# Substitutions in a nanobody against a chemoreceptor zinc-binding domain

The surface this nanobody covers is mostly helical, with exposed hydrophobic side chains lying among arginines and glutamates. It belongs to a chemoreceptor zinc-binding domain-containing protein from a Bryobacteraceae bacterium.

Target sequence: MDAKVMAKRSELVSMVRRAISSHIRWRAYAQGLVAGVPVTEDKLPVAHTECRFGKWYFGEGMSAFGHLQIFKDIQGPHETLHAVYAQIHELVSRQRLAEAEAKLAQLTAISRTLIEQLELLEAEVGSR

Starting nanobody: QVQLVESGGGLVQVGGSLRLSCVVSGSIPSFNVMGWYRQAPGKRREMVADIFDDGSAIYAGSVKGRFTISRDNAKKTSYLQMNNVKPEDTGVYYCRLLLRIDYWGQGTQVTVSS

Here is the predicted structure of the unmutated complex.
Amino acid sequence: MDAKVMAKRSELVSMVRRAISSHIRWRAYAQGLVAGVPVTEDKLPVAHTECRFGKWYFGEGMSAFGHLQIFKDIQGPHETLHAVYAQIHELVSRQRLAEAEAKLAQLTAISRTLIEQLELLEAEVGSR
Amino acid sequence: QVQLVESGGGLVQVGGSLRLSCVVSGSIPSFNVMGWYRQAPGKRREMVADIFDDGSAIYAGSVKGRFTISRDNAKKTSYLQMNNVKPEDTGVYYCRLLLRIDYWGQGTQVTVSS
């Protein structure tokens, strides 16, 4: 395996691990919002294309791994997680806490799906 | 198998201090969130504090400045230092570990007496 291929695989593994950690953090933030933790700048919603993982995913990641179906399968859950987080943030800002709590269940399920798919991507690329 | 065991609960006088511990057993990834929630009789379970794998923490407004969450990653343990306790701090305190799914301890009772 040539050095360029190994470097791209190592970059993917590092980015996937960071993505798992950061999106677990987003779930913790959502739980905090529903529980009344004050909103700070680092908890504001961002587009899925603008988070650190998203910038890599639609840039260098797509160029290197966009041909893999397991890589493409990440896009939907990732986008959905960011969208549901934004919905929770909006509902909390309007004091609609029961609805935000119901959305938190949806976020939890999407977070699990995203993390599972990231783990599968890491295993597929890391085993080769 | 991931299990969470709380300790350190009990009776404490108003204005006093108490330290809760939660030990995680089993293998866990380094990327995780540990935390504490509490539930008073007849009330909903509420967040107290979360601590992230990098040591940063968030606190509910009702405890900020009085409680400190910390963690020892080598021991897979989180701590909740409760200072200047008030009657409204009485309740069952649950530790929590946030990974792909949420893991919860069985809870430890804290009772603040006047």

All structures and binding changes here come from a model's assessment of each variant's interface, not from measurement. Residues are numbered sequentially along each chain, without an antibody numbering scheme. Each trial modifies the reference, the best design so far, which is initially the starting nanobody.

Trial 1. R100Y, in CDR3, is predicted to weaken binding greatly. The arginine forms salt bridges with target E116 and E119, rests against R112 and I115, and makes a backbone hydrogen bond to R27. Tyrosine cannot supply its positive charge, a likely reason the variant has no reliable placement on the target.

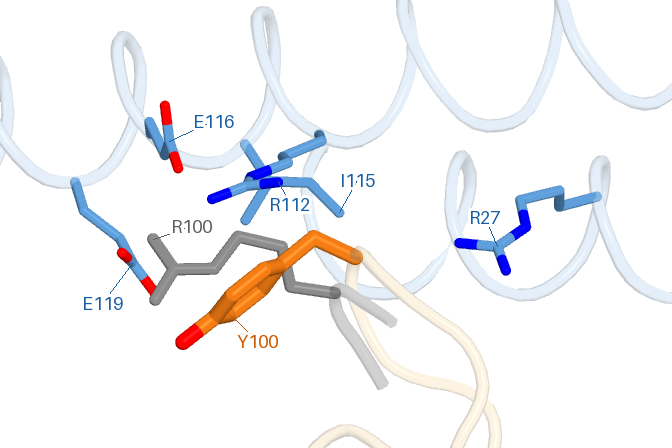
R100Y beside target R27, R112, I115, E116 and E119, with the old side chain gray, the new one orange and target residues blue. Here and below, any dashes link polar atoms that lie close in one sampled model; the description keeps to bonds found in a majority of the models.

Trial 2. With F52R, in CDR2, predicted affinity falls sharply. The phenylalanine lies against target R25, A28 and Y29. Arginine removes the ring and would bring a positive charge close to R25. Either could be costly, though the modelled complex is too uncertain to tell.

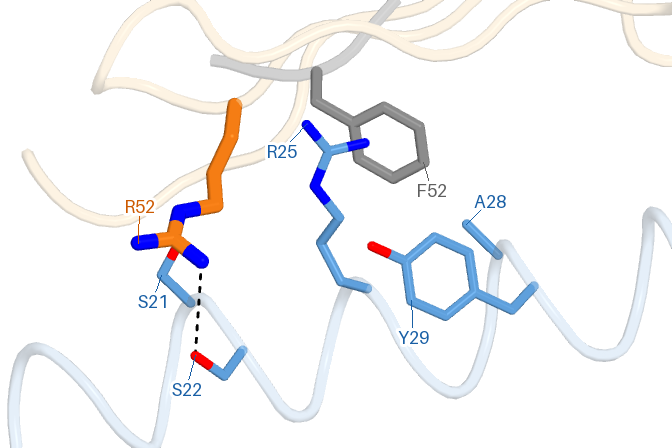
F52R with target S21, S22, R25, A28 and Y29.

Trial 3. The F52D+R100W variant is predicted to bind far more weakly. It gives up both the CDR2 ring that meets target Y29 and the CDR3 charge that pairs with E116 and E119. No dependable pose emerges, and the loss cannot be divided between the substitutions.

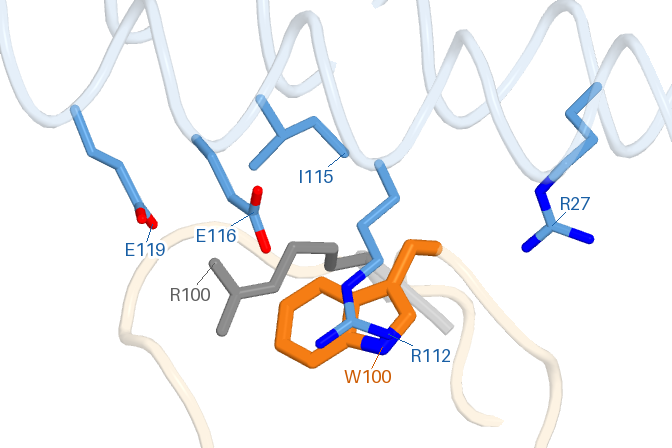
R100W with target R27, R112, I115, E116 and E119.

Trial 4. Y59A+L98I leaves predicted affinity about the same, so the reference stays. In CDR2, residue 59 only grazes target V37 in either form. In CDR3, isoleucine keeps leucine's contact with target I24 but loses R27 and A28. New packing of binder M47 against target G32, and binder I58 against target Y29, may compensate.

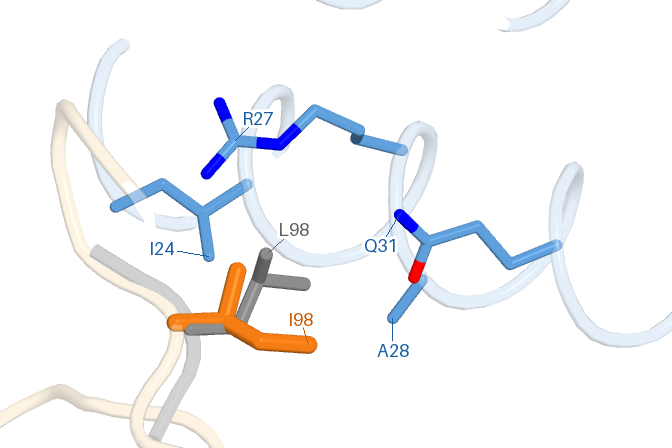
L98I with target I24, R27, A28 and Q31.

Trial 5. D54L, in CDR2, brings a large fall in predicted affinity. Binder D54 and its neighbour D53 both form salt bridges with target R25. Leucine offers that arginine no countercharge, which may be why the model cannot settle on a binding position.

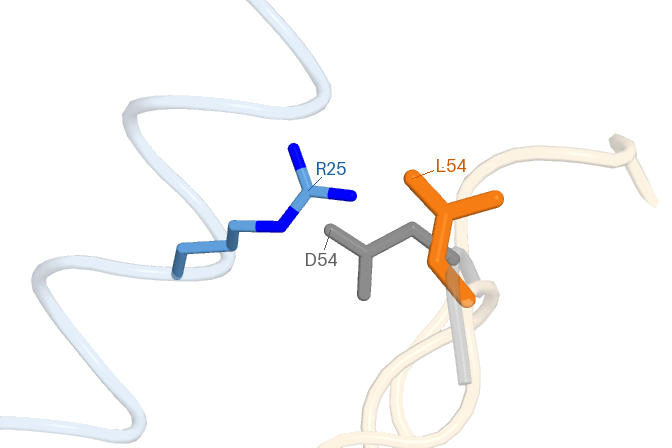
D54L beside target R25.

Trial 6. L99P, in CDR3, is predicted to weaken binding severely. The leucine engages target R27 through a backbone hydrogen bond. Proline restricts the backbone and lacks an amide hydrogen, so it plausibly distorts this stretch of loop, although there is no trustworthy structure to confirm it.

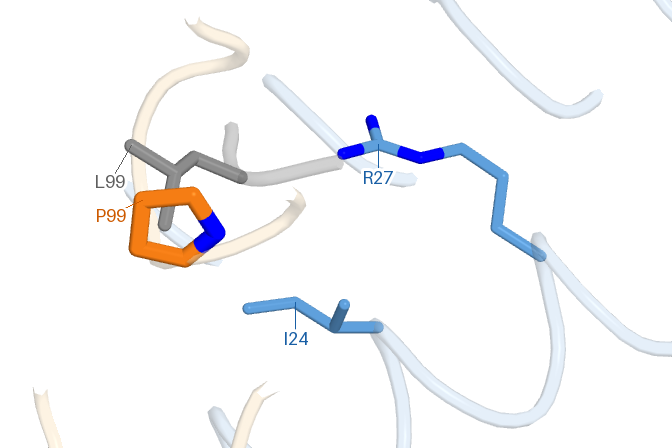
L99P with target I24 and R27.

Trial 7. With F31E+D50P, the nanobody is predicted to bind more weakly. F31, in CDR1, covers target S21 and I24, while D50, in CDR2, hardly reaches target A28. A charge beside hydrophobic I24 or a proline-strained backbone could be responsible, but the pose is uncertain and neither substitution is tested alone.

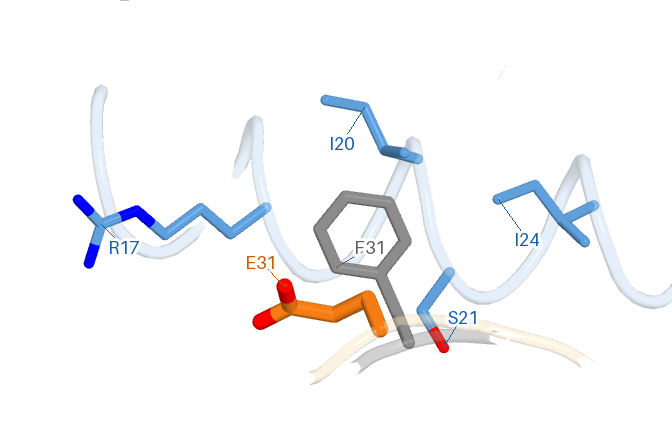
F31E with target R17, I20, S21 and I24.

Trial 8. I101V, in CDR3, makes little difference to predicted binding and is not kept. Valine leans on target R112 just as isoleucine does, suggesting that the extra carbon of isoleucine contributes little.

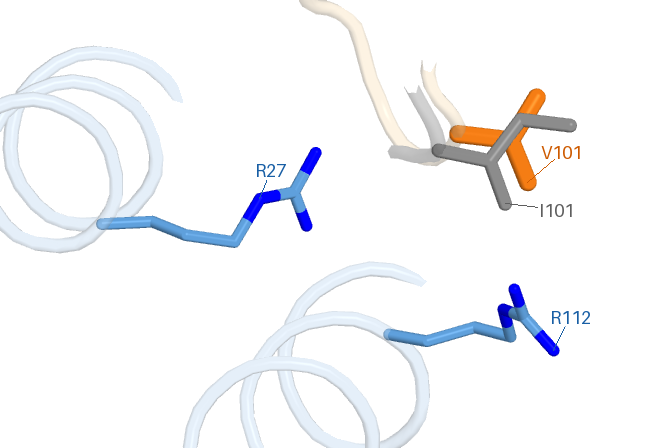
I101V with target R27 and R112.

Trial 9. Predicted affinity holds roughly steady with D53N+L99Y, and the reference is unchanged. Residue 53 loses its salt bridge to target R25, which gains a hydrogen bond from binder S56. The new tyrosine reaches target I20 and I24 and hydrogen-bonds to E119, while binder M47 and L98 lose some packing. These gains and losses may cancel.

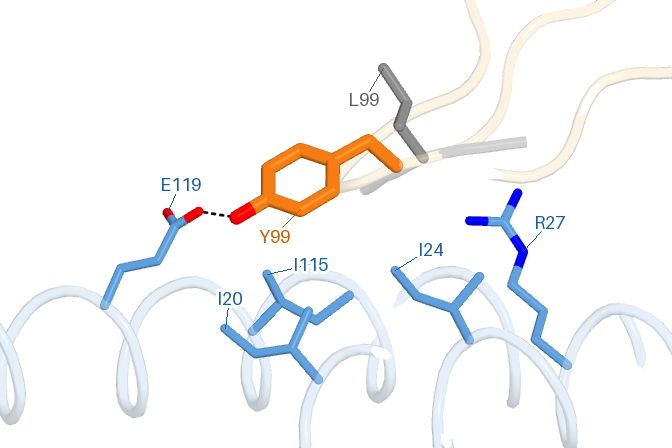
L99Y with target I20, I24, R27, I115 and E119.

Trial 10. The D54T variant is predicted to bind much more weakly. Threonine is small and polar, yet it cannot form aspartate's salt bridge with target R25, and the binder's placement becomes unreliable. Taken with D54L, this suggests that the position needs the negative charge itself.

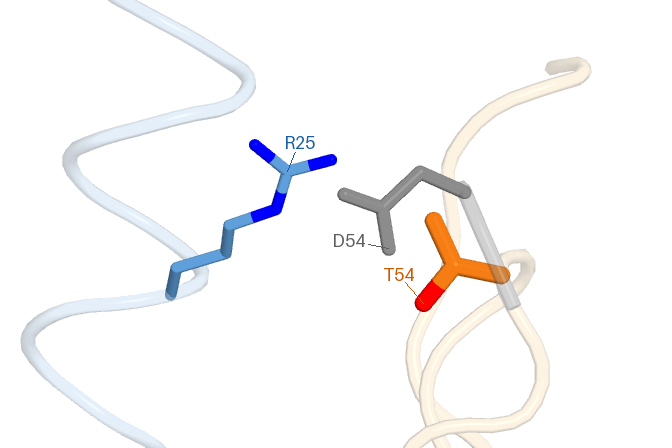
D54T beside target R25.

Trial 11. F52W is predicted to weaken binding. Tryptophan still meets target R25, A28 and Y29, but binder V33 loses contact with A28 and binder D53 loses its salt bridge to R25. The larger ring appears to fit at its neighbours' expense.

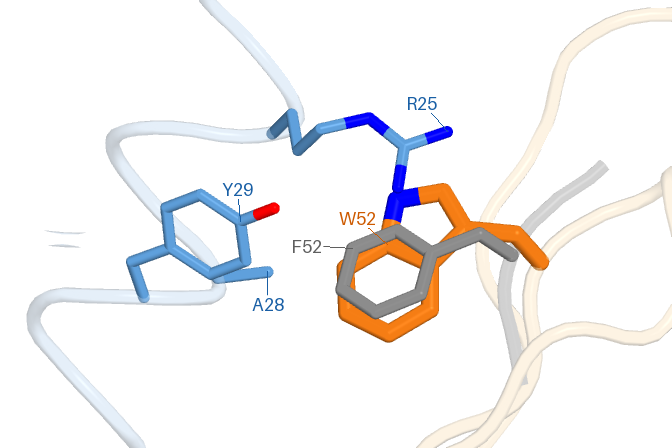
F52W with target R25, A28 and Y29.

Trial 12. Predicted affinity falls steeply with R100L. Leucine could in principle mimic arginine's packing against target I115, but it cannot pair with E116 or E119. The model finds no convincing complex, so hydrophobic contact alone seems insufficient here.

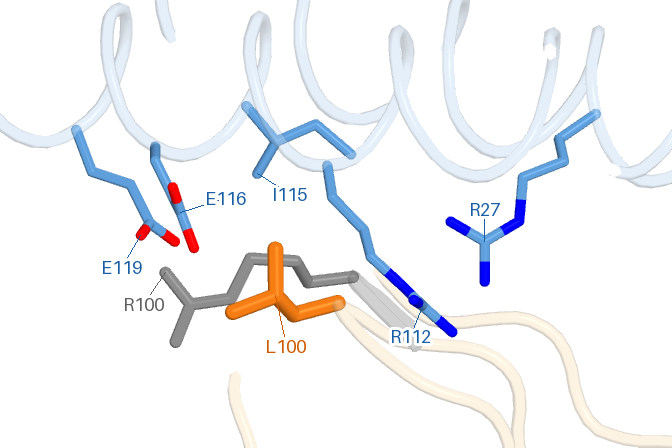
R100L with target R27, R112, I115, E116 and E119.

Trial 13. S56T, in CDR2, is predicted to weaken binding greatly. Serine only brushes target R25, and the threonine variant cannot be placed with confidence. The contacts do not explain so large an effect from one added methyl group.

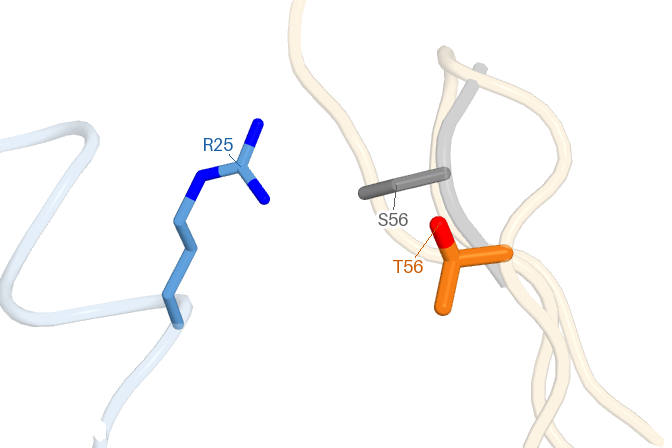
S56T beside target R25.

Trial 14. With R100I, the nanobody is predicted to bind far more weakly. The charge facing target E116 and E119 is again removed, and the pose is again doubtful. Aromatic and aliphatic replacements fare alike, pointing to a need for arginine's charge and reach.

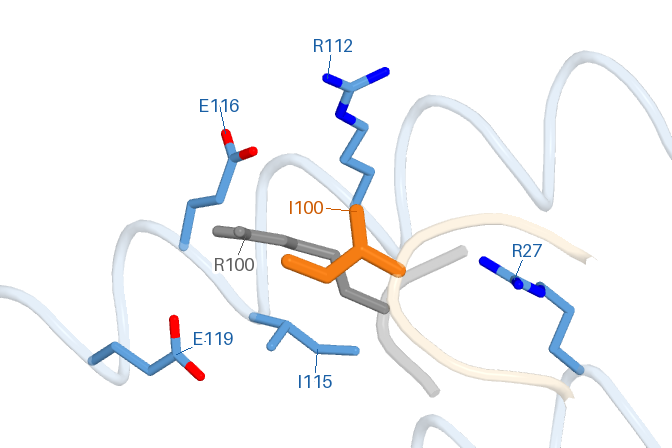
R100I with target R27, R112, I115, E116 and E119.

Trial 15. With F52Y, predicted affinity rises sharply, and this variant becomes the reference. Tyrosine stays against target R25 and Y29 but leaves A28. Binder F31 gains target R17, while binder M47 loses target A35, and binder L98 and R100 lose contacts with target R27. A phenyl ring with a polar tip may suit this partly polar patch without tryptophan's bulk, but the contacts alone do not account for the gain.

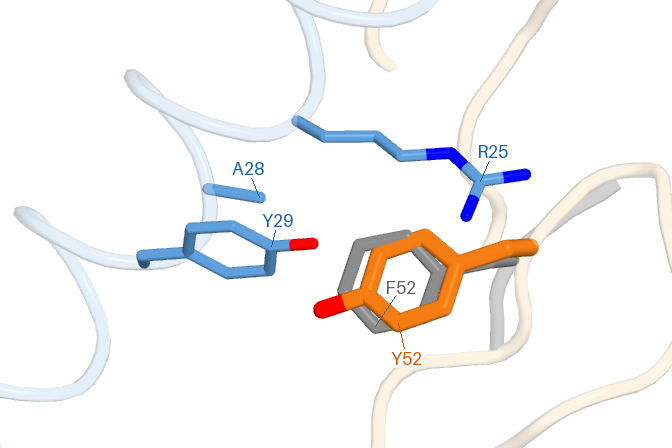
F52Y with target R25, A28 and Y29.

Trial 16. P29G+L99W is predicted to strengthen binding, and both substitutions join F52Y in the reference. Residue 29, in CDR1, has no lasting target contact before or after, and tryptophan keeps the backbone hydrogen bond to target R27. Binder V33 gains target R25 and binder L98 gains target Q31, while binder R100 stops packing against target R112, I115 and E116. The benefit may come from loops resettling, and neither substitution can be credited alone.

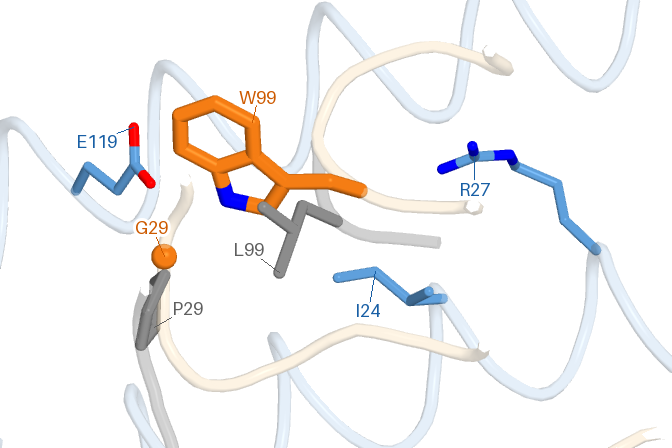
P29G+L99W with target I24, R27 and E119.

Trial 17. The I101G variant is predicted to bind more tightly and becomes the reference. Glycine gives up packing against target R112 but retains the backbone hydrogen bond that residue 101 now makes to target R27. Next door, binder D102 gains contact with target T108. Since trimming to valine changes little in trial 8, the gain may require glycine's flexibility or complete removal of the side chain.

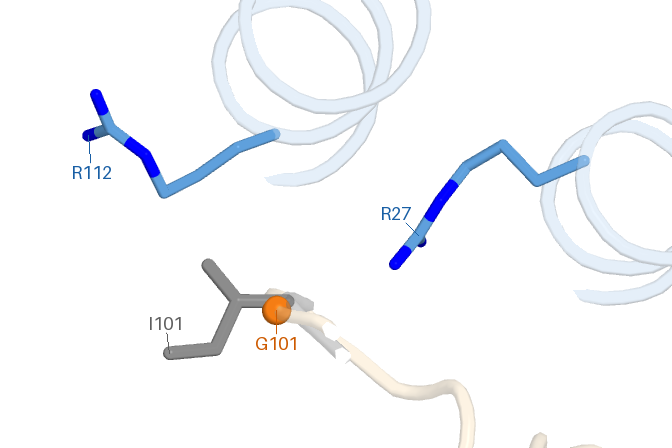
I101G with target R27 and R112.

Trial 18. L98K causes a large fall in predicted affinity and is not kept. In the reference, leucine nestles against target R27, A28 and Q31. The variant has no reliable pose, but lysine would probably bury a positive charge beside R27, a cost that the tolerated isoleucine of trial 4 avoids.

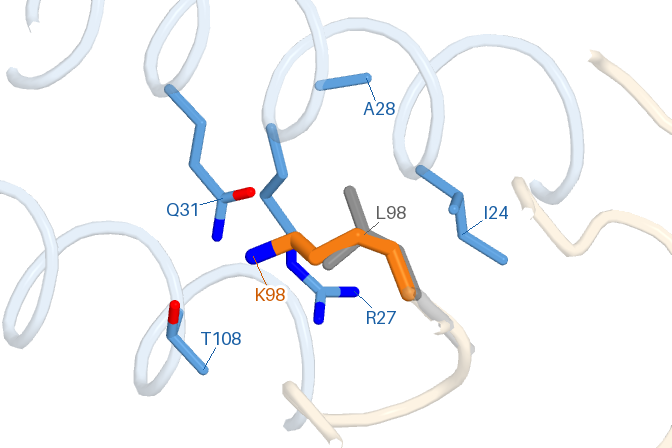
L98K laid onto the earlier design's pose, with target I24, R27, A28, Q31 and T108.

The best design is the reference from trial 17, carrying P29G+F52Y+L99W+I101G. Its interface is modelled with confidence, and it is predicted to bind far more tightly than the starting nanobody.

Final nanobody: QVQLVESGGGLVQVGGSLRLSCVVSGSIGSFNVMGWYRQAPGKRREMVADIYDDGSAIYAGSVKGRFTISRDNAKKTSYLQMNNVKPEDTGVYYCRLLWRGDYWGQGTQVTVSS

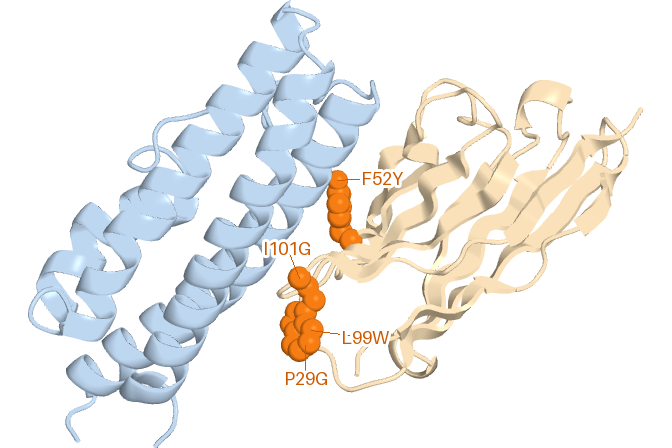
The whole final complex, with the target pale blue, the binder pale orange and side chains that differ from the start as orange spheres.

The predictions favor a binder that matches this target's charges around a patch of hydrophobic packing. Binder D54 pairs with target R25 and binder R100 with target E119, and every uncharged replacement tried at either position sharply lowers predicted affinity. The final model also pairs binder D53, D102 and R44 with target R25, R27 and E101, respectively, although D53N is tolerated alongside L99Y and the other two are untested.

For packing, the predictions favor a single aromatic ring at binder position 52, with tyrosine the best tried, an aliphatic side chain at 98 and, more tentatively, phenylalanine at 31. Position 99 accommodates large aromatics, with tryptophan favored in combination with glycine at 29, and glycine does best at 101. Both 99 and 101 then make backbone hydrogen bonds to target R27. The same predictions argue against positive charge at binder positions 52 and 98, tryptophan at 52, proline at 99 and threonine at 56.